The target was an ESAT-6-like protein from Streptomyces.

Target sequence: MASDPSQLVVNYGSLEKAAADIESAAKRLRGDLERVQQEVKKVAQTWEGEAQSAYMRVHVTWDQRADSMERTLMQIASKVRQASGEYQASDRKAAGRFDI

Starting minibinder sequence: SSEAARAKFVAQVESAKEPGRAVFADFKNRMLPEIRRPLKALIASDEVSEDGKKGLRVAQEKAKPDDGDVKRLEKIVDSLLSFN

Backbone model:
């Protein structure tokens, strides 16, 4: 299906909802990953040797990757909101409406 | 002008889609396997008690975030703009 930018209909409420949903999903996903990490840590406390070493390597990069994922998604949501707010302000000014 | 503002807005939103897709690819293709592979090996190990294996199986199940959440987030990013 071809997109036609000249036919774009901007839905400000839908974009704010999308941004909020991205933030909510990012936090929920981060929490799920943290929960997995904690469950593994509980078990790993009794491990030795290669098993413990393998876990520690995964654990070191785990937080960094999960945190980076959440930050990226939060930044996307923030940028969508900022663009939407800037466009909404421009759209209202162009229409000559200042009912606030 | 209103045309210029609209074009800028479209460009800003479209530029957000690619990082979003990259996050999902990294999550699916790198992060999940890096967690799941050692979990699978440990569940199969004779050096882990049965109680420990129970906890690891819980962790393994949690390492598959709700498929609906992942699909929903991917769809939201892909549909940040809609056209009529």
């Amino acid at each position: 299906m071809a997109s036609d930018p000249s036919q774009l209909v901007v839905n400000y409420g839908s974009l704010e909802k999308a941004a909020a949903d991205i933030e909510s999903a990012a936090k929920r996903l981060r929490g799920d990953l943290e929960r997995v990490q904690q469950e593994v840590k509980k078990v790993a406390q009794t491990w030795e040797g290669e098993a413990q070493s393998a876990y520690m390597r995964v654990h070191v990069t785990w937080d960094q990757r999960a945190d980076s994922m959440e930050r990226t998604l939060m930044q996307i949501a923030s940028k969508v909101r900022q663009a939407s707010g800037e466009y909404q302000a421009s759209d209202r000014k162009a229409a000559g409406r200042f009912d606030i | 002008s209103s045309e210029a503002a609209r074009a800028k807005f479209v460009a800003q939103v479209e530029s957000a889609k690619e990082p979003g897709r990259a996050v999902f690819a990294d999550f699916k293709n790198r992060m999940l396997p890096e967690i799941r592979r050692p979990l699978k090996a440990l569940i199969a190990s004779d050096e882990v008690s049965e109680d420990g294996k129970k906890g690891l199986r819980v962790a393994q199940e949690k390492a598959k975030p709700d498929d609906g959440d992942v699909k929903r987030l991917e769809k939201i990013v892909d549909s940040l703009l809609s056209f009529n």

All structures and binding outcomes described here were computed, not measured.

The Phe83→Ala candidate, set against the starting design, was a weaker predicted binder. The substitution removed an aromatic ring from the binder's C-terminal loop. Neither design could be placed reliably on the target, so no contact explained the loss, and the starting design remained the parent.

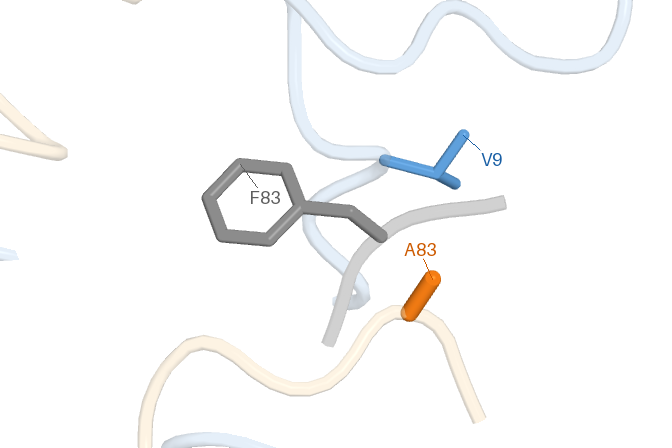
Phe83→Ala near target Val9, with the parent overlaid on the candidate's pose, the old side chain in gray, the new one in orange and target residues in blue. Each close-up shows one of several predicted models, with close polar atoms joined by dashes; the text goes by what most predictions agree on, which may be fewer bonds.

According to the model, Gly20→Met/Leu39→Phe likely had little effect on binding. Both substitutions added hydrophobic bulk to the binder's first helix, but its placement on the target stayed uncertain, and neither was kept.

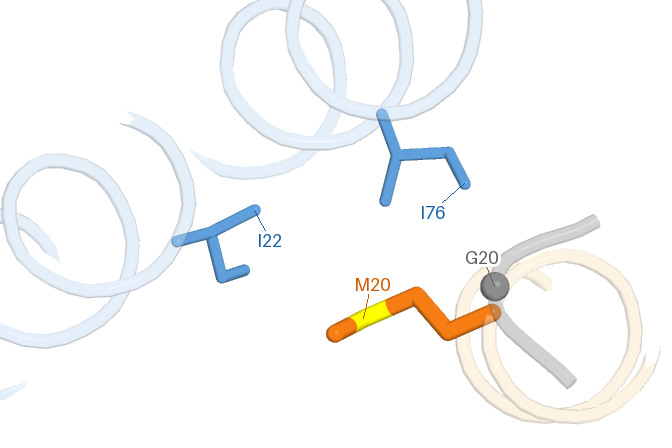
Gly20→Met, with target Ile22 and Ile76.

For Asp26→Ser/Phe83→Asp, the predicted result was a loss of binding relative to the parent. The pair removed a negative charge from the first helix and put one in the terminal loop, again with no dependable pose to interpret. Both candidates lacking Phe83 had fared worse, which suggested that its ring was useful.

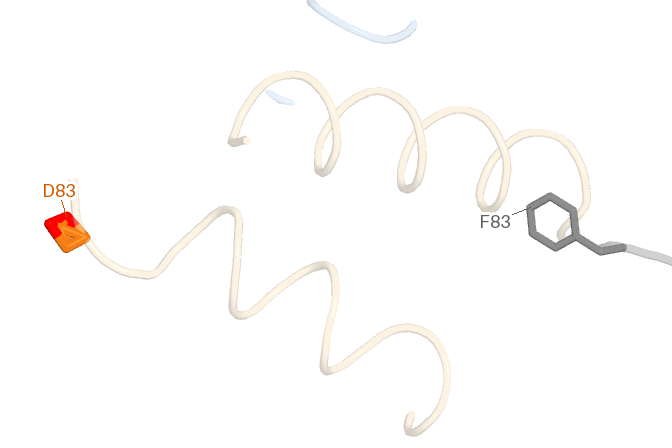
Phe83→Asp, with the parent overlaid on the candidate's pose and no target residue close enough to draw.

Computationally, the binder carrying Phe24→Leu bound far more favorably than the parent. The complex now had a well-defined pose, yet Leu24, in the first helix, made no consistent contact with the target. The benefit was therefore probably indirect: a smaller, still hydrophobic side chain may have let the binder's helices settle into a shape that suited the target. This candidate became the parent.

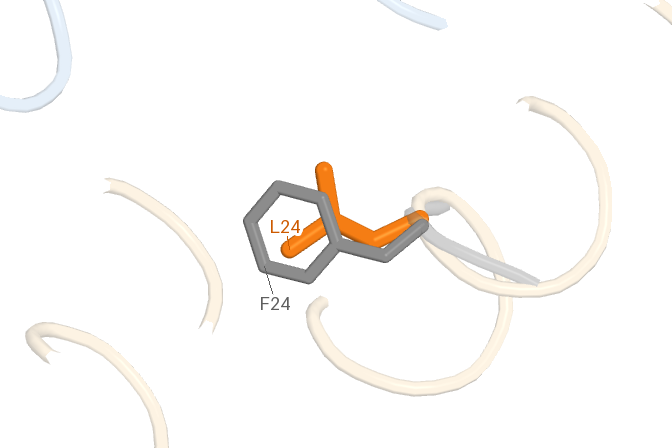
Phe24→Leu, with no target residue close enough to draw.

The model's verdict on Phe9→Trp/Met31→Glu was severely impaired binding. In the parent's first helix, Phe9 lay against target Val10, Leu15, Ala83, Ser84 and Tyr87, and Met31 against target Leu33, Trp62, Arg65 and Ala66. The candidate had no reliable pose and was dropped. Tryptophan may have been too large for the first patch, or glutamate too costly to bury in the mostly nonpolar second, but the two effects could not be separated.

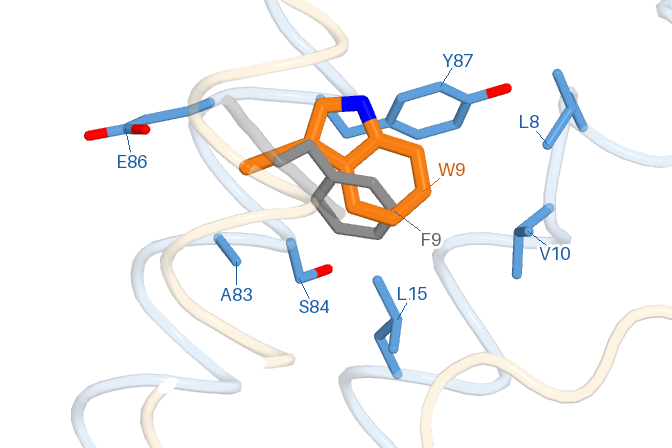
Phe9→Trp, with target residues including Val10, Leu15, Ala83 and Tyr87.

The modelled interface of Gln12→Met/Arg30→Glu was about as good as the parent's. Both sites lay in the first helix. Met12 gave up glutamine's hydrogen bond to target Glu86, kept its contact with target Ala83 and added Gln82. Glu30 only grazed target Arg65, where Arg30 had packed despite the like charge, and binder Asp26 gained a salt bridge to that arginine. These gains and losses may have cancelled, and the parent was retained.

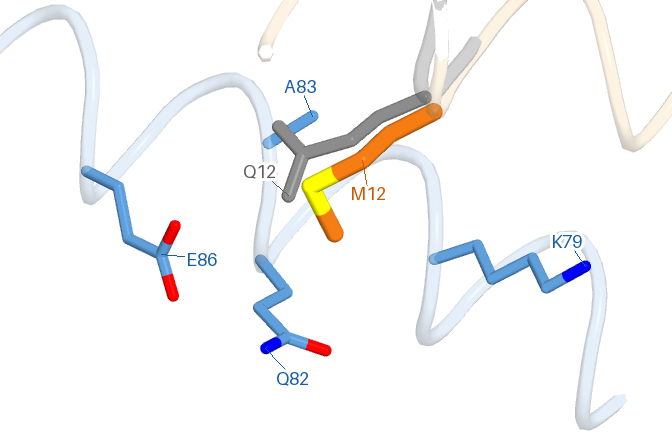
Gln12→Met, with target Lys79, Gln82, Ala83 and Glu86.

The Ala59→Leu/Leu73→Ser candidate was a far weaker predicted binder than the parent. In the second helix, Ala59 had rested against target Val36 and Glu39, and binder Leu73 against Ile22, Ala25 and Leu73 of the target. The candidate could no longer be placed with confidence and was set aside. Leucine may have crowded a close approach at position 59, or serine may have left a hydrophobic patch uncovered at 73; neither was tested alone.

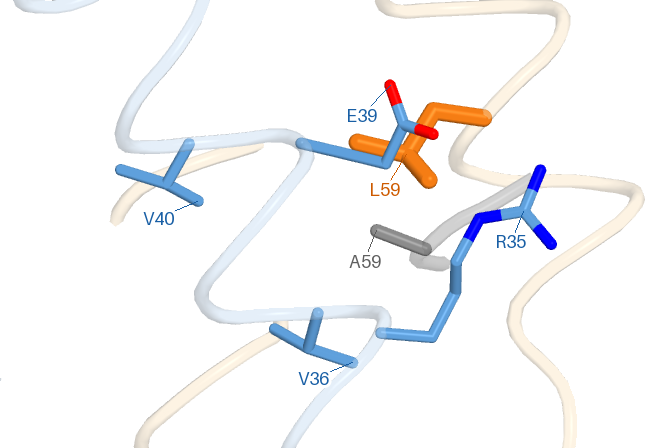
Ala59→Leu overlaid on the parent's pose, with target Arg35, Val36, Glu39 and Val40.

By the model's account, Gly55→Asn/Asp67→Leu likely diminished binding sharply. In the second helix, Asn55 just brushed target Glu39, as glycine had, while Leu67 removed a negative charge near target Asp32 but found no lasting contact. Binder Lys62 lost its packing against target Asp32 and came near the like-charged target Arg35. These modest shifts did not fully explain so large a loss, and the pair was discarded.

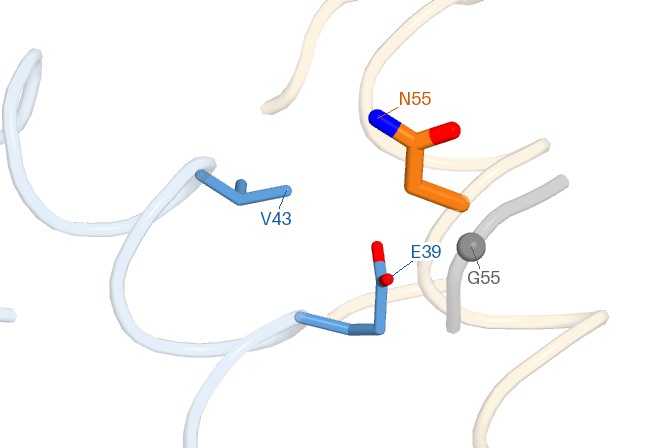
Gly55→Asn, with target Glu39 and Val43.

For Arg6→Leu/Gln12→Arg, predicted binding came out level with the parent's. Near the start of the first helix, Leu6 preserved the packing against target Leu8 and Tyr87 but lost the hydrogen bond to that tyrosine. Arg12 stayed on target Ala83 and replaced the hydrogen bond to target Glu86 with a salt bridge. However, binder Lys8 lost its own bridge to Glu86, so one charge pair seemed simply to replace another. Binder Arg30 also slipped off target Arg65. Neither substitution was carried forward.

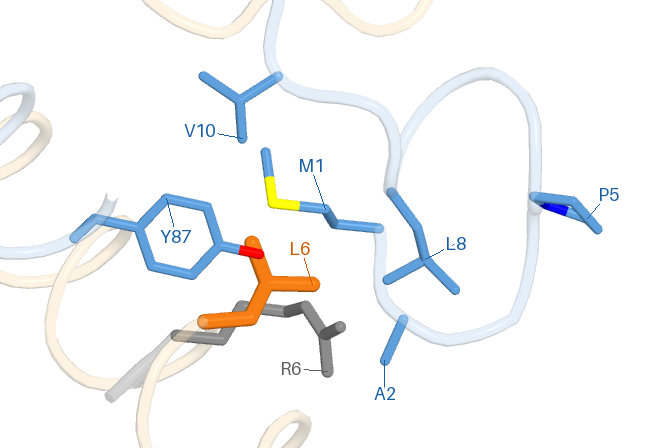
Arg6→Leu, with target residues including Pro5, Leu8, Val10 and Tyr87.

In the calculations, the binder carrying Pro38→Tyr/Asp66→Leu bound more favorably than the parent. In the first helix, Pro38 had scarcely reached target Trp62, whereas tyrosine packed against both Trp62 and Val58. In the second, Asp66 had lacked a regular partner, whereas leucine lay against target Asp32 and Leu33. Binder Leu24, Val58 and Leu73 gained contacts with target Leu73, Glu39 and Ala26, respectively, while binder Phe27, Arg30 and Met31 lost those with target Leu33, Arg65 and Ala66.

Both substitutions plausibly covered more nonpolar surface, and replacing proline may also have steadied the helix, although neither could be credited alone. Both passed into the new parent.

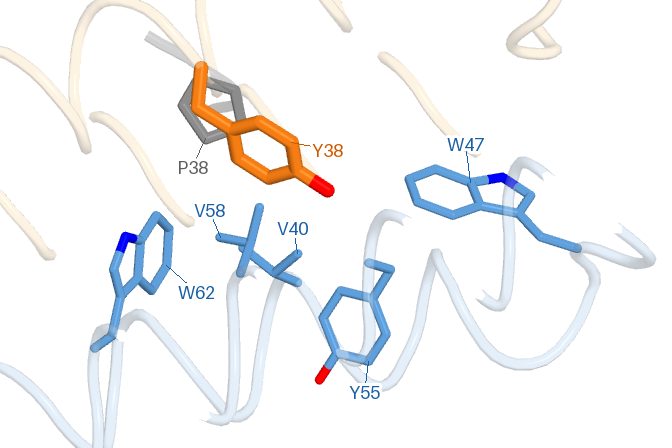
Pro38→Tyr, with target Val40, Trp47, Tyr55, Val58 and Trp62.

The prediction for Phe9→Val was essentially unaltered binding. Valine kept the first helix in contact with target Ala83 and Tyr87 but fell short of Val10 and Leu15, which the ring had reached. That extra reach appeared dispensable, although the parent kept Phe9.

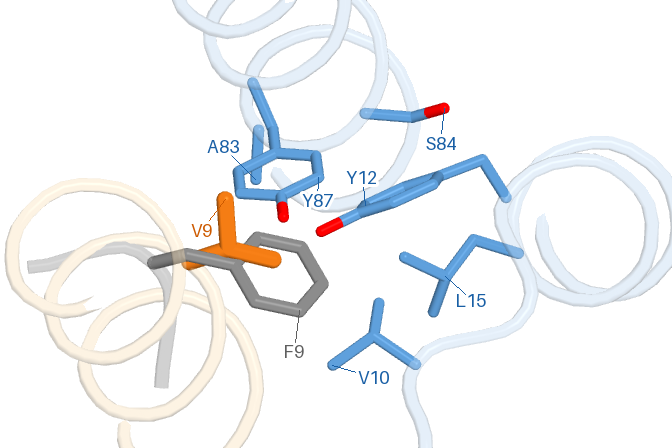
Phe9→Val, with target residues including Val10, Leu15, Ala83 and Tyr87.

The computed interface of Arg72→Lys was roughly equal to the parent's. In the second helix, Arg72 had packed against target Ala25 while lying near the like-charged target Arg28. Lysine eased that proximity but only skimmed Ala25, and binder Phe83 picked up a contact with target Leu8. The exchange offered no evident advantage and was not kept.

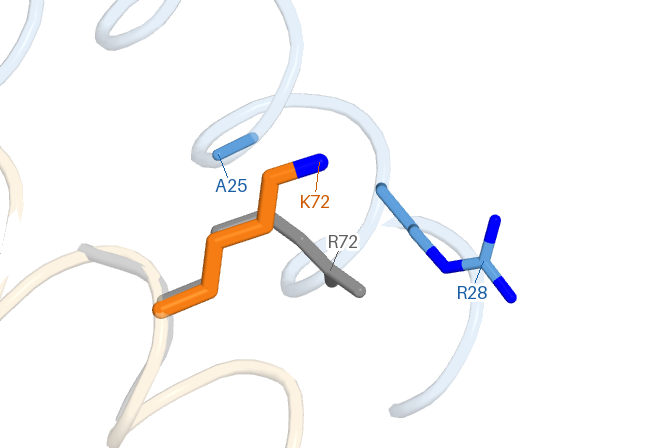
Arg72→Lys, with target Ala25 and Arg28.

The Pro19→Glu/Leu81→Arg candidate, set against the parent, was a stronger predicted binder. Pro19 had made only glancing contact with target Thr72 and Ile76; glutamate packed against both and formed a salt bridge with target Lys79. In the terminal loop, Arg81 lightly touched target Asn11 and Leu15, where leucine had made no consistent contact. Binder Met31 regained target Ala66, and binder Phe83 met target Tyr87.

A complementary charge and the removal of a proline from the first helix made Glu19 the easier change to rationalize, but its contribution was not isolated. This candidate became the parent.

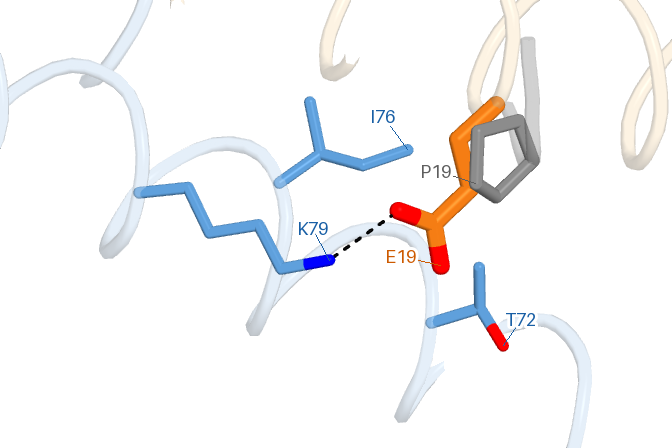
Pro19→Glu, with target Thr72, Ile76 and Lys79.

According to the model, Val13→Met likely made no real difference to binding. The longer side chain reached from the first helix to target Val80, whereas valine had no stable contact, but binder Phe83 lost its packing against target Tyr87. The new hydrophobic contact brought no net benefit, so Val13 stayed.

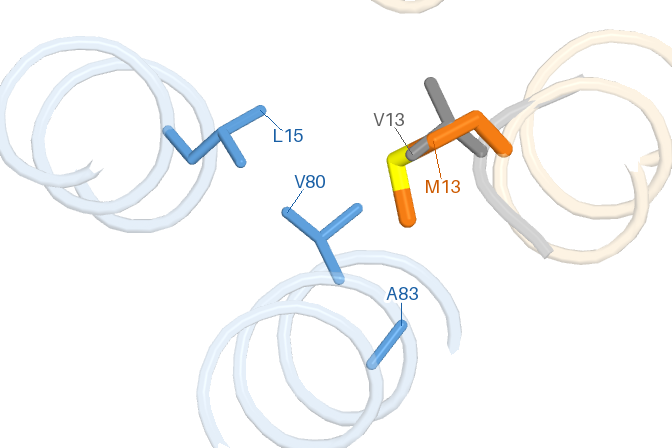
Val13→Met, with target Leu15, Val80 and Ala83.

For Ala16→Val/Ile35→Trp, the computed result was parity with the parent. Both substitutions enlarged side chains of the first helix. Ala16 had grazed target Ile76 and Val80, while valine packed against Ile76 and Lys79. Trp35 kept isoleucine's contact with target Trp62 and extended to Leu33, Val36 and Gln37. Binder Phe27 and Ala63 also gained packing, but binder Met31, Tyr38 and Lys62 came away from target Ala66, Trp62 and Arg35, respectively. The added bulk seemed mainly to redistribute contact, and the pair was not adopted.

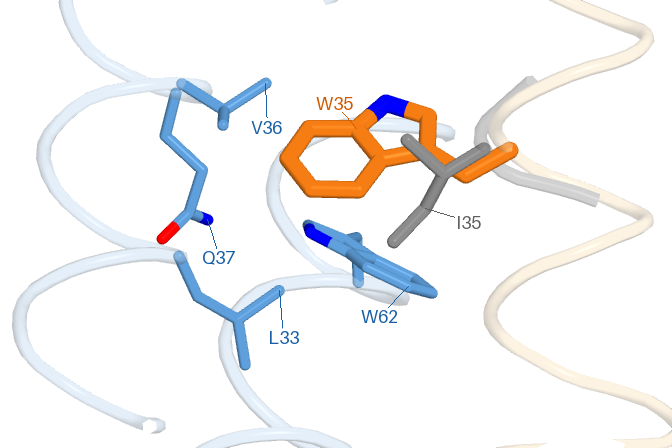
Ile35→Trp, with target Leu33, Val36, Gln37 and Trp62.

Computationally, the binder carrying Phe9→Leu bound comparably to the parent. Leucine held on to target Ala83 and Tyr87 and exchanged Leu15 for Val10. Together with the valine result, this suggested that binder position 9 could do its job without an aromatic ring. The parent was unchanged.

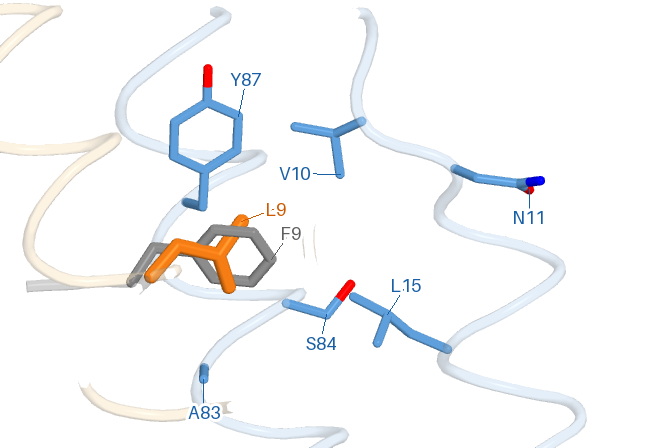
Phe9→Leu, with target residues including Val10, Leu15, Ala83 and Tyr87.

The model returned much the same binding for Tyr38→Leu/Arg72→Asp as for the parent. Leu38 stayed against target Val58 and traded Trp62 for Ala54. Asp72 removed the like-charge pairing with target Arg28, but hardly touched it and formed no salt bridge, perhaps because aspartate was too short. Binder Val48 and Leu56 gained contact with target Trp47, while binder Lys62 lost target Arg35. The pair was tolerated but not retained.

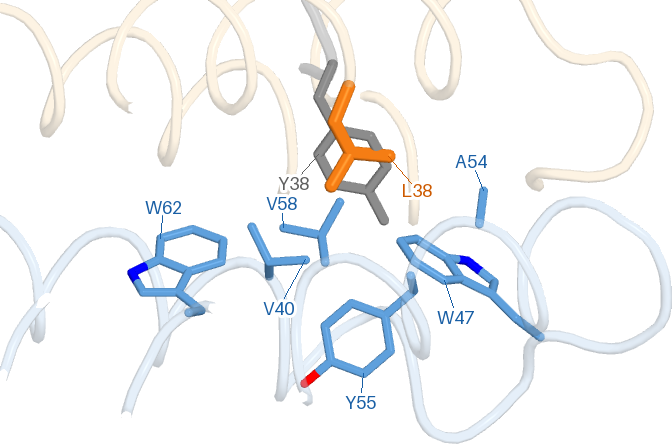
Tyr38→Leu, with target residues including Trp47, Ala54, Val58 and Trp62.

The predicted interface of Ile35→Leu/Leu80→Val was on a par with the parent's. Leu35 added target Val36 to the existing contact with Trp62. In the terminal loop, Leu80 had packed against target Val80, whereas the shorter valine merely brushed it and target Leu15, Ala18 and Ile22. Binder Arg6 gained target Leu8, but binder Met31 and Tyr38 lost target Ala66 and Trp62. Closer packing in some places may have offset looser packing in others, and the parent stood.

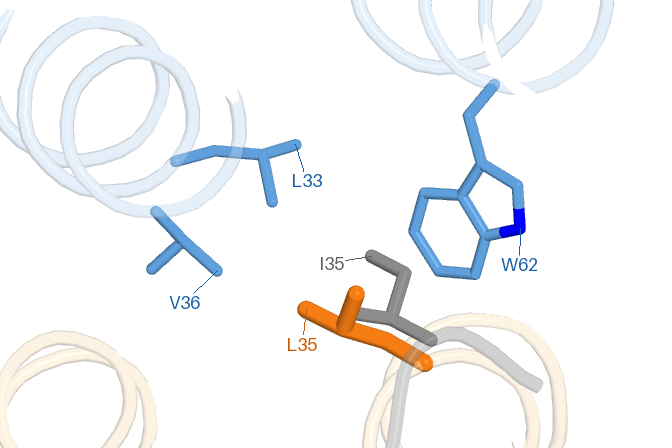
Ile35→Leu, with target Leu33, Val36 and Trp62.

The Val23→Asn candidate was predicted to bind about as well as the parent. In the first helix, Val23 had lain against target Met69, Thr72 and Leu73. Asparagine lost the leucine contact, kept the others and hydrogen-bonded to the backbone of target Met69. That bond may have offset the cost of putting a polar group on a largely nonpolar surface. Val23 was retained.

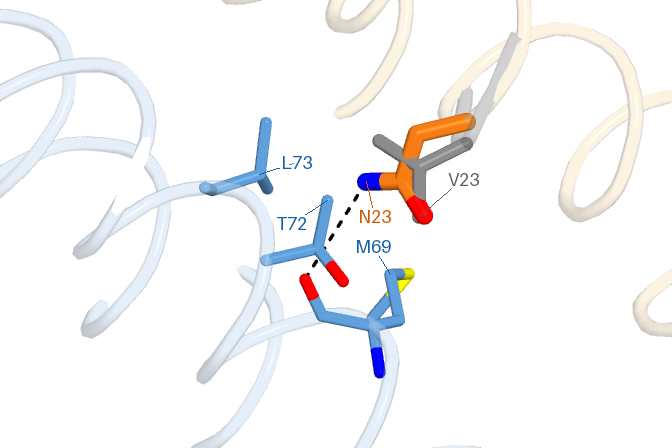
Val23→Asn, with target Met69, Thr72 and Leu73.

The best design of the series carried Pro19→Glu/Phe24→Leu/Pro38→Tyr/Asp66→Leu/Leu81→Arg. It had a confidently modelled interface and was predicted to bind far better than the starting design.

Final sequence: SSEAARAKFVAQVESAKEEGRAVLADFKNRMLPEIRRYLKALIASDEVSEDGKKGLRVAQEKAKPLDGDVKRLEKIVDSLRSFN

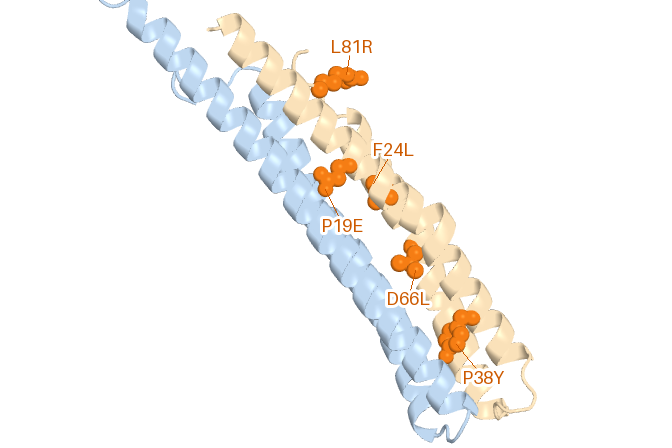
The whole final complex, with the target in pale blue, the binder in pale orange and the side chains that differ from the start as orange spheres.

Overall, the predictions favored two binder helices presenting a long hydrophobic face to the target's helices. On the first, Phe9 covered target Leu15, Ala83 and Tyr87; Val23 and Phe27 met target Met69; Met31, Ile35 and Tyr38 gathered around target Trp62; and Leu42 reached target Trp47. On the second, Leu56 lay against target Val40 and Val43, Leu66 against target Leu33, and Leu73 and Ile76 against target Ile22. The clearest single preference was for leucine over phenylalanine at binder position 24. Tyr38 with Leu66, and Glu19 with Arg81, were favored as pairs, each of which also removed a helical proline.

Complementary charges flanked this face, with binder Lys8, Glu19, Glu34, Lys62 and Asp69 bridging to target Glu86, Lys79, Arg65, Glu39 and Arg28, respectively. Binder position 9 accepted smaller hydrophobic residues, 23 accepted asparagine and 72 accepted lysine. Within paired substitutions, 35 and 38 accepted other hydrophobic side chains, though without predicted gain.

The predictions argued against replacing binder Phe83, albeit only in designs whose poses were uncertain. They argued most strongly against Phe9→Trp/Met31→Glu, Ala59→Leu/Leu73→Ser and Gly55→Asn/Asp67→Leu. With those pairs unresolved, they favored a binder that stayed hydrophobic at 31 and 73, small at 59 and no larger than phenylalanine at 9, and that kept Gly55 and Asp67.